# Side-chain swaps in a nanobody against the B5 domain of phenylalanine–tRNA ligase

The starting design is a 125-residue nanobody that sets all three of its CDR loops against one helix of its target, the B5 domain of the phenylalanine–tRNA ligase beta subunit from Bacillus cereus.

Target: VQERTVSVTAEKVNRVLGTNISASEMGTMFTNLKFPFTEVEGTFHVNVPARRPDITISEDLVEEVGRLYGYDHIPV

Starting design: EVQLVESGGGLVQPGGSLRLSCAASGFTFRLSWMSWVRQAPGKGLEWIGRIRILGKTDYNPSLKSLVTISRDNSKNTLYLQMNSLRAEDTATYYCARDDVRKPMYILGVEALDYWGQGTTVTVSS

Numbering is sequential along each chain and follows no antibody scheme. In CDR1, W33 lies against target E63 and R67 and hydrogen-bonds to the former, L31 meets target L17 and G70, and R30 bonds to the backbone of target L17. In CDR2, R52, I53 and L54 gather around target E63, which accepts hydrogen bonds from the loop's backbone. In CDR3, D99 and V100 engage target R67, while M104 rests on target E64.

All structures and changes in binding here come from computation, not experiment. Each variant is built on, and compared with, the best design so far, called the template.

## I to V at position 53 and Y to Q at position 105

This variant is predicted to bind far more weakly, and the template stands. Binder I53, in CDR2, sits against target E63, G66 and R67, whereas Y105, in CDR3, only grazes target R51 and D54. The variant cannot be placed reliably on the target, so its contacts are unknown. Valine may be too short for the helix surface, but the two swaps cannot be separated.

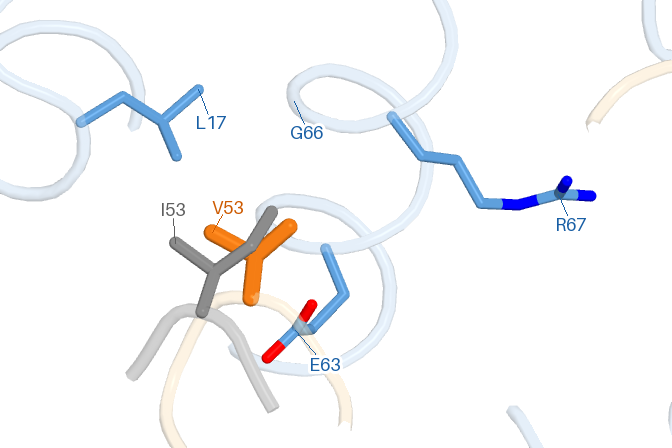
I to V at position 53 beside target L17, E63, G66 and R67, with the old side chain gray, the new one orange and target residues blue. Here and below, any dashes link polar atoms that lie close in one sampled model; a bond that most other predictions lack is treated as absent in the text.

## D to E at position 98

Predicted affinity hardly moves, and the swap is not kept. Neither acid at this CDR3 position holds a lasting contact with the target. Binder V100 gains a contact with target L68, to no evident benefit.

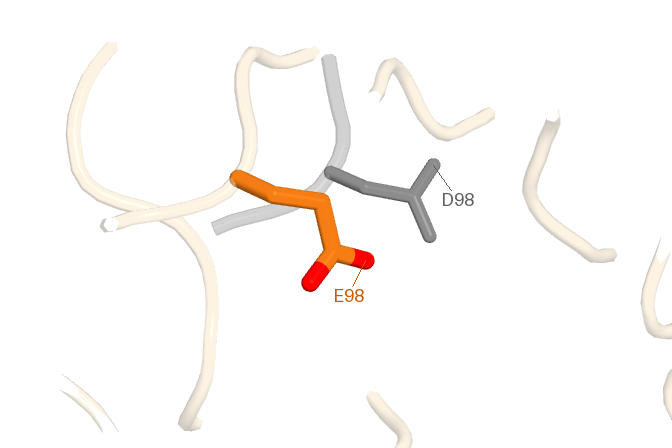
D to E at position 98, with no target residue near enough to draw.

## S to A at position 32

The variant is predicted to bind about as tightly as the template, which stays. Neither serine nor alanine engages the target from this CDR1 site, so the hydroxyl appears dispensable. A new hydrogen bond from binder Y105 to the backbone of target R51 brings no clear gain.

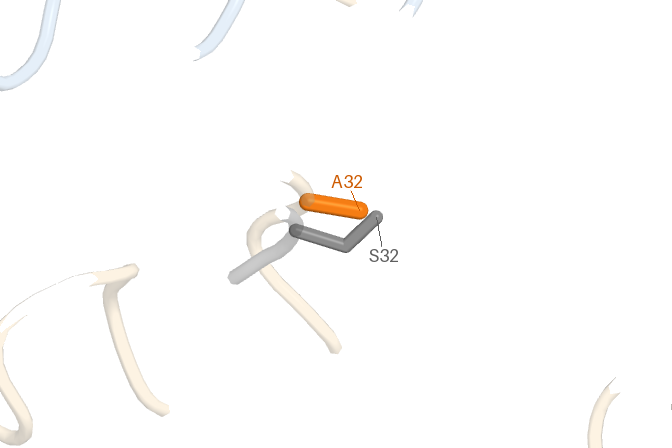
S to A at position 32, with no target residue in range.

## W to F at position 33 and P to A at position 103

Predicted affinity rises, and this variant becomes the template. In CDR1, phenylalanine gives up tryptophan's hydrogen bond to target E63 but keeps an aromatic ring against E63 and R67. In CDR3, A103 brushes target L33 and R52, where proline had no stable contact.

The nanobody also shifts. Binder R50 forms a salt bridge with target D54, though it nears the like charge of target R67, and binder R52 bonds to the backbone of target D54. These new bonds may explain the gain, which belongs to the swaps jointly.

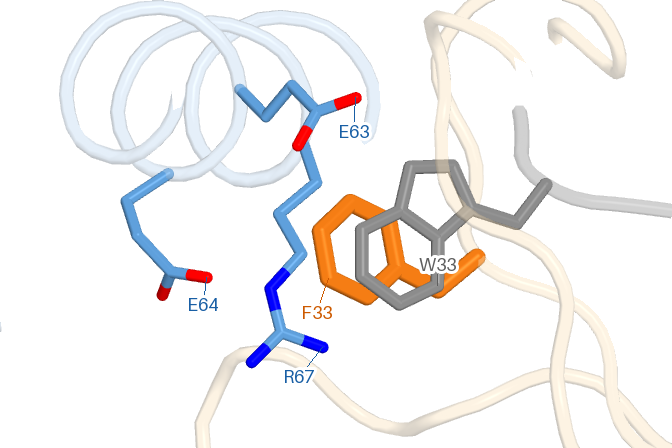
W to F at position 33, with target E63, E64 and R67.

## R to E at position 30 and I to F at position 106

The pair is predicted to bind more weakly and is dropped. In CDR1, glutamate cannot donate the hydrogen bond that R30 makes to the backbone of target L17. In CDR3, phenylalanine loses the hold of I106 on target R52 and P53. Binder K56 gains a salt bridge to target D60, and binder Y105 meets target R51, but these apparently do not compensate.

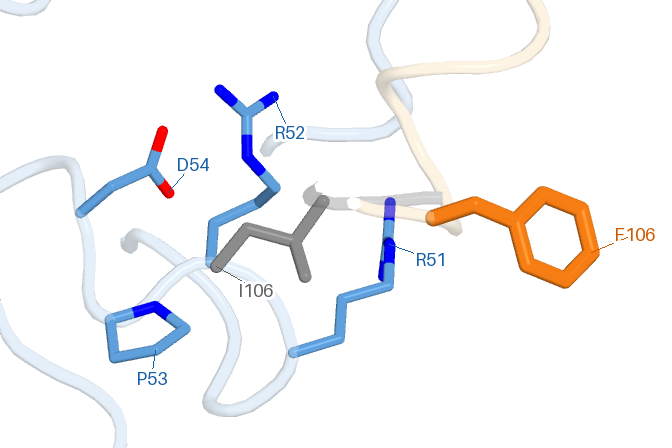
I to F at position 106, near target R51, R52, P53 and D54.

## G to A at position 26

Predicted binding is essentially unchanged, and glycine stays. Binder G26, in CDR1, only skims target P75, and alanine makes no persistent contact, as suits a position at the rim of the interface.

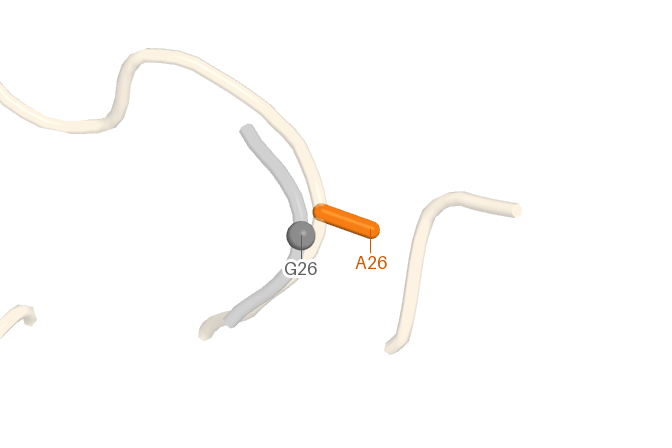
G to A at position 26, with no target residue close enough to show.

## I to A at position 53

Predicted affinity falls, so the template keeps isoleucine. Binder I53 covers target E63, G66 and R67, while alanine scarcely reaches E63. Binder L31 also loses target Y69. Because target G66 has no side chain, it probably leaves a hollow on the helix that isoleucine fills and a methyl group cannot.

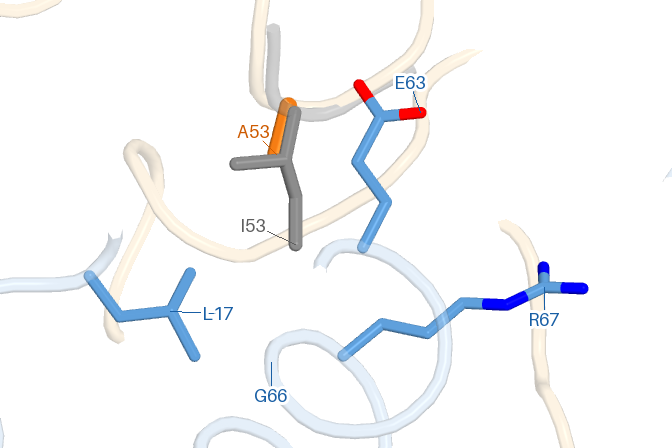
I to A at position 53, facing target L17, E63, G66 and R67.

## T to L at position 28 and F to I at position 33

With these CDR1 swaps, predicted affinity falls steeply, and neither is retained. Binder L28 settles against target H73, where threonine lightly touches G70, H73 and P75. Binder I33, however, leaves target E63 and only grazes R67. The nanobody shifts, gaining CDR3 contacts with target L33 and R67 but losing its bonds to target D54. Loss of the flat ring is a plausible cause, though it is not isolated here.

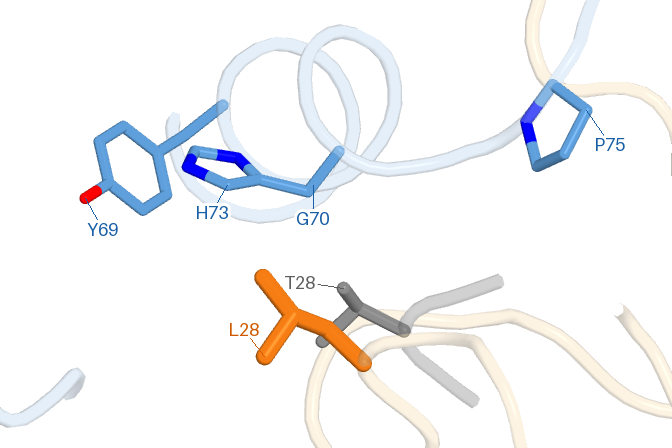
T to L at position 28, among target Y69, G70, H73 and P75.

## L to F at position 31 and F to I at position 33

This variant is predicted to bind much more weakly and is set aside. Binder F31 keeps leucine's contacts with target Y69 and G70 and adds L17 and G66. Yet I33 again retains only a faint touch on target R67, and salt bridges from binder R50 to target D54 and binder R52 to target D60 disappear. Two large losses now share I33, which casts suspicion on it without clearing F31.

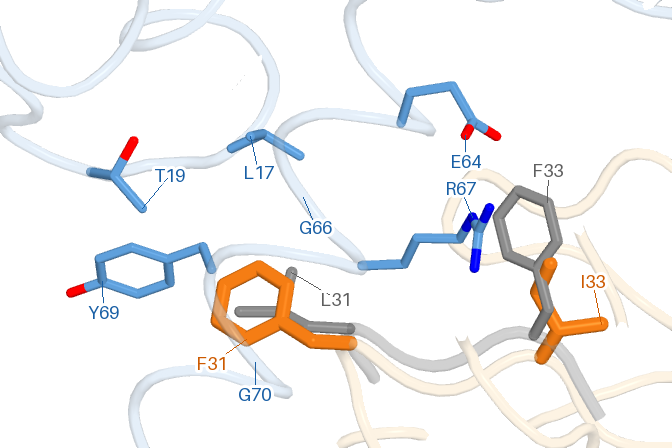
L to F at position 31 and F to I at position 33, with target residues including L17, G66, R67, Y69 and G70.

## D to E at position 98 and K to P at position 102

The nanobody with these CDR3 swaps is predicted to bind more tightly and becomes the template. Direct contacts do not explain why: either acid at 98 merely brushes target R67, and neither residue at 102 engages the target steadily. Elsewhere, binder L31 gains target L17, binder Y105 gains target D54, and binder R50 moves away from target R67, while binder R52 and I106 give up some contact.

Since E98 alone is neutral in the earlier template, proline may be helping by stiffening the loop, although the changed background leaves this uncertain.

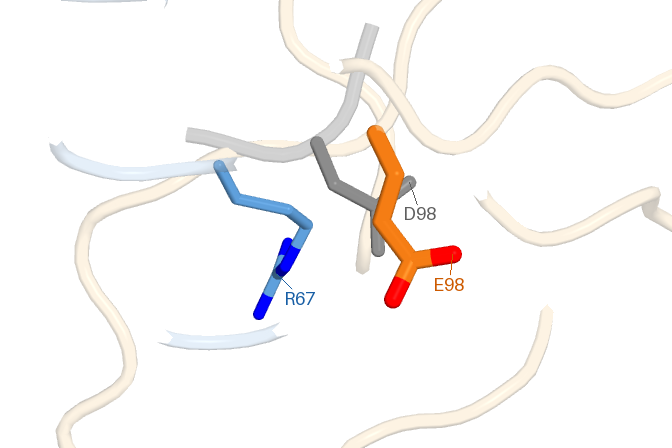
D to E at position 98, beside target R67.

## E to G at position 98 and M to P at position 104

Predicted affinity drops, and the template is retained. Glycine loses the slight contact of E98 with target R67. Proline lies against target R52, E64 and R67, whereas methionine only skims target R51. The added contact does not account for a loss; both swaps alter backbone freedom and may disturb the preferred shape of CDR3.

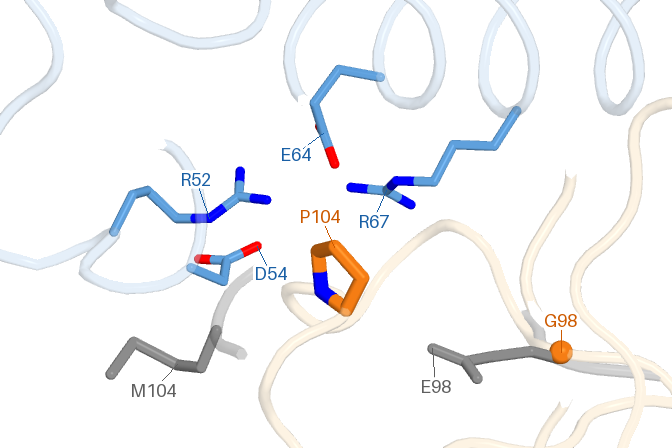
E to G at position 98 and M to P at position 104, with the old binder laid onto the new pose near target R52, D54, E64 and R67.

## A to P at position 103 and M to R at position 104

Predicted affinity stays about level, and the swaps are not carried forward. Proline loses the backbone hydrogen bond between binder A103 and target R51, and arginine loses methionine's marginal touch on the same residue. Neither finds a steady replacement, suggesting that this part of CDR3 contributes little.

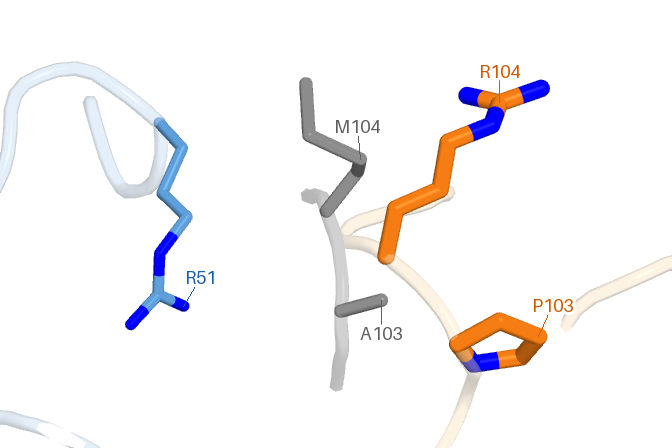
A to P at position 103 and M to R at position 104, near target R51.

## F to D at position 33 and R to H at position 52

Binding is predicted to be far weaker, leaving the template in place. Binder F33 lies across target E63 and R67, and binder R52, in CDR2, forms salt bridges with target D60 and E63. No trustworthy arrangement emerges for the variant. It probably suffers from putting an acid beside E63 while removing a positive partner, as histidine is shorter than arginine and mostly neutral.

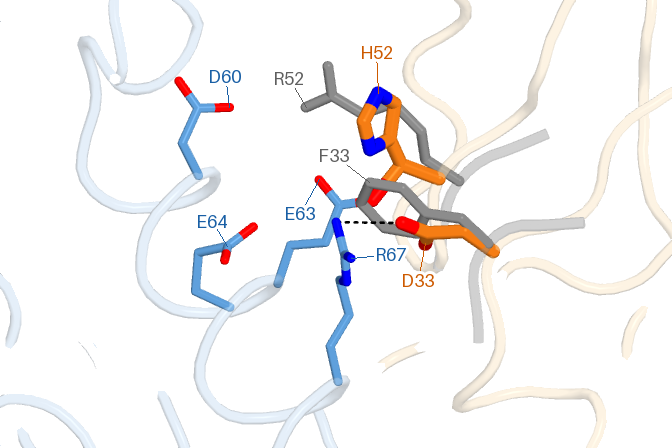
F to D at position 33 and R to H at position 52, with target D60, E63, E64 and R67.

## T to I at position 28

This swap raises predicted affinity and enters the template. Threonine makes only glancing contact with target G70, H73 and I74, while isoleucine nestles against G70, H73 and P75. Both side chains branch at the beta carbon, but isoleucine is larger and nonpolar, which likely helps it cover the surface where the target helix gives way to a loop.

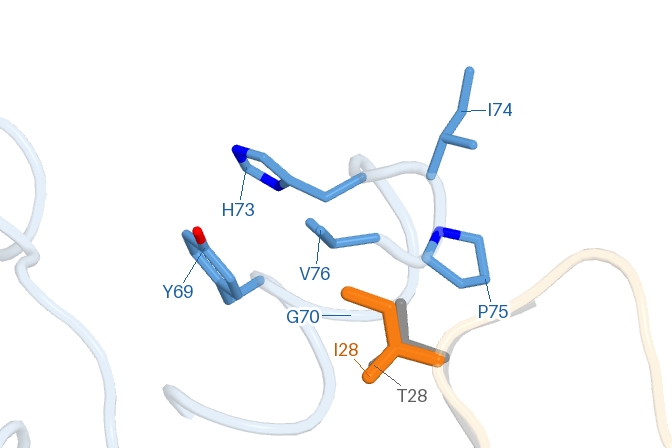
T to I at position 28, with target residues including G70, H73, I74 and P75.

## F to Y at position 27 and L to H at position 54

Predicted affinity falls sharply, and both swaps are discarded. Either ring at CDR1 position 27 just reaches target P75. In CDR2, histidine keeps target V16 and the backbone bond to E63, but trades leucine's close fit against target E59 and E63 for another hydrogen bond to E63. That glutamate loses its salt bridge with binder R52 and its bond to the backbone of binder I53, so the polar ring may disrupt more than it adds.

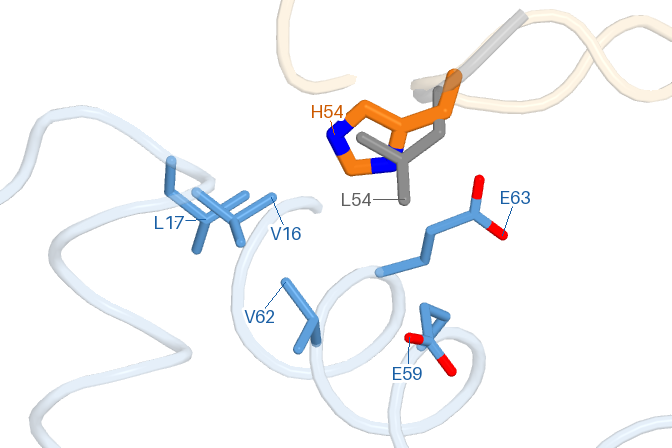
L to H at position 54, against target V16, L17, E59, V62 and E63.

## I to R at position 53 and Y to V at position 105

The variant is predicted to bind far more weakly and is not adopted. Binder R53 reaches target L17 and forms a salt bridge with E63, but lacks isoleucine's backbone bond to E63 and its cover of G66 and R67. Valine forfeits the contacts of binder Y105 with target R51, P53 and D54. The nanobody shifts, gaining CDR1 contacts around target G70 while binder R52 loses target D60. A new charge pair seems a poor exchange for the lost fit, though either swap could be responsible.

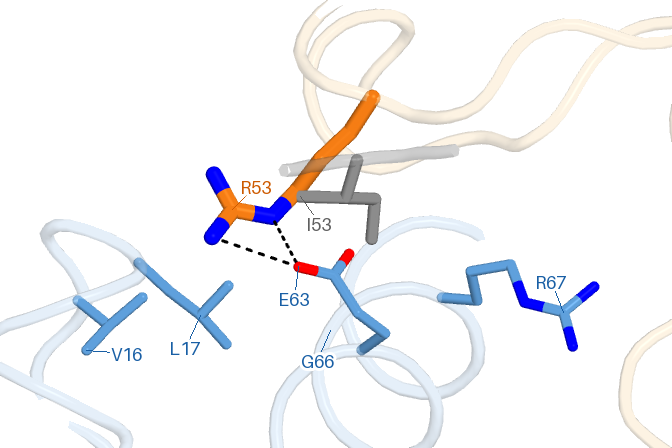
I to R at position 53, with target V16, L17, E63, G66 and R67.

## F to P at position 33

Proline lowers predicted affinity, so phenylalanine stays. Binder P33 still meets target R67 but no longer E63. Backbone hydrogen bonds also vanish between binder D99 and target R67, and from binder P102 and Y105 to target R51. The aromatic ring may therefore both cover the helix and help to seat CDR3.

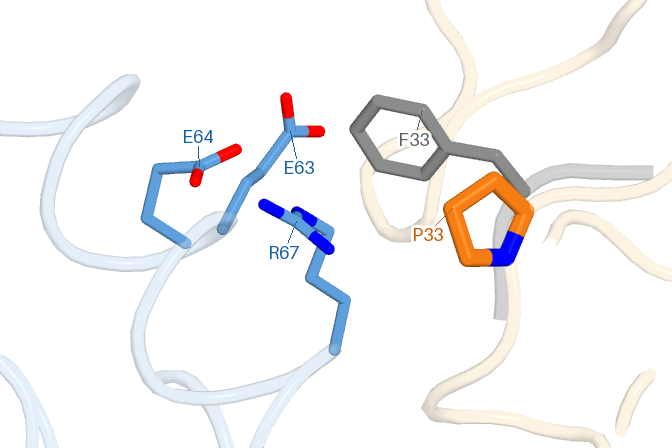
F to P at position 33, beside target E63, E64 and R67.

## The resulting design and what the target favors

The best design carries T to I at position 28, W to F at 33, D to E at 98, K to P at 102 and P to A at 103. It is predicted to bind far more tightly than the starting design, and its interface is modelled with confidence.

Final design: EVQLVESGGGLVQPGGSLRLSCAASGFIFRLSFMSWVRQAPGKGLEWIGRIRILGKTDYNPSLKSLVTISRDNSKNTLYLQMNSLRAEDTATYYCAREDVRPAMYILGVEALDYWGQGTTVTVSS

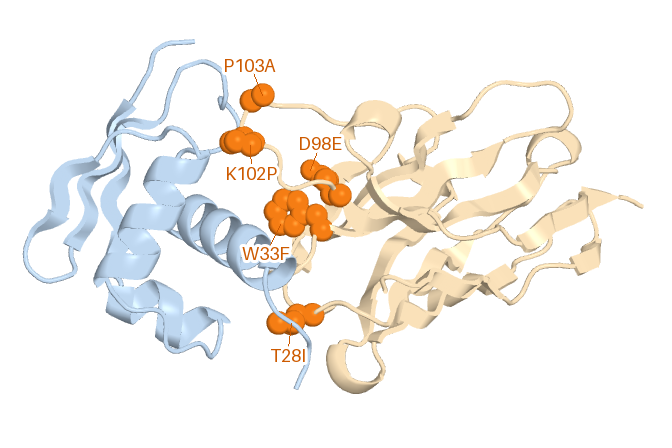
The final complex, with the target pale blue, the binder pale orange and side chains that differ from the start as orange spheres.

The predictions favor a binder that surrounds target E63, G66 and R67 with well-fitted nonpolar side chains: an aromatic ring at position 33, isoleucine at 53 and leucine at 54. Binder R52 complements the charges of target D60 and E63, and the CDR2 backbone supplies hydrogen bonds to E63. Toward the end of the helix, binder I28 and L31 give hydrophobic cover around target G70, while binder R30 bonds to the backbone of target L17. In CDR3, the favored design places V100 against target R67, L68 and Y71, holds target R51 through backbone bonds, and lays Y105 over target P53 and D54, perhaps steadied by binder P102.

The predictions most directly disfavor alanine at 53 and proline at 33. Paired swaps also argue, less conclusively, against other nonaromatic residues at 33, valine or arginine at 53, histidine at 54, and giving up binder R30, R52 or Y105. The small swaps tried at 26 and 32 make little difference, and extra contacts elsewhere do not rescue predicted affinity once the fit around target E63 is lost.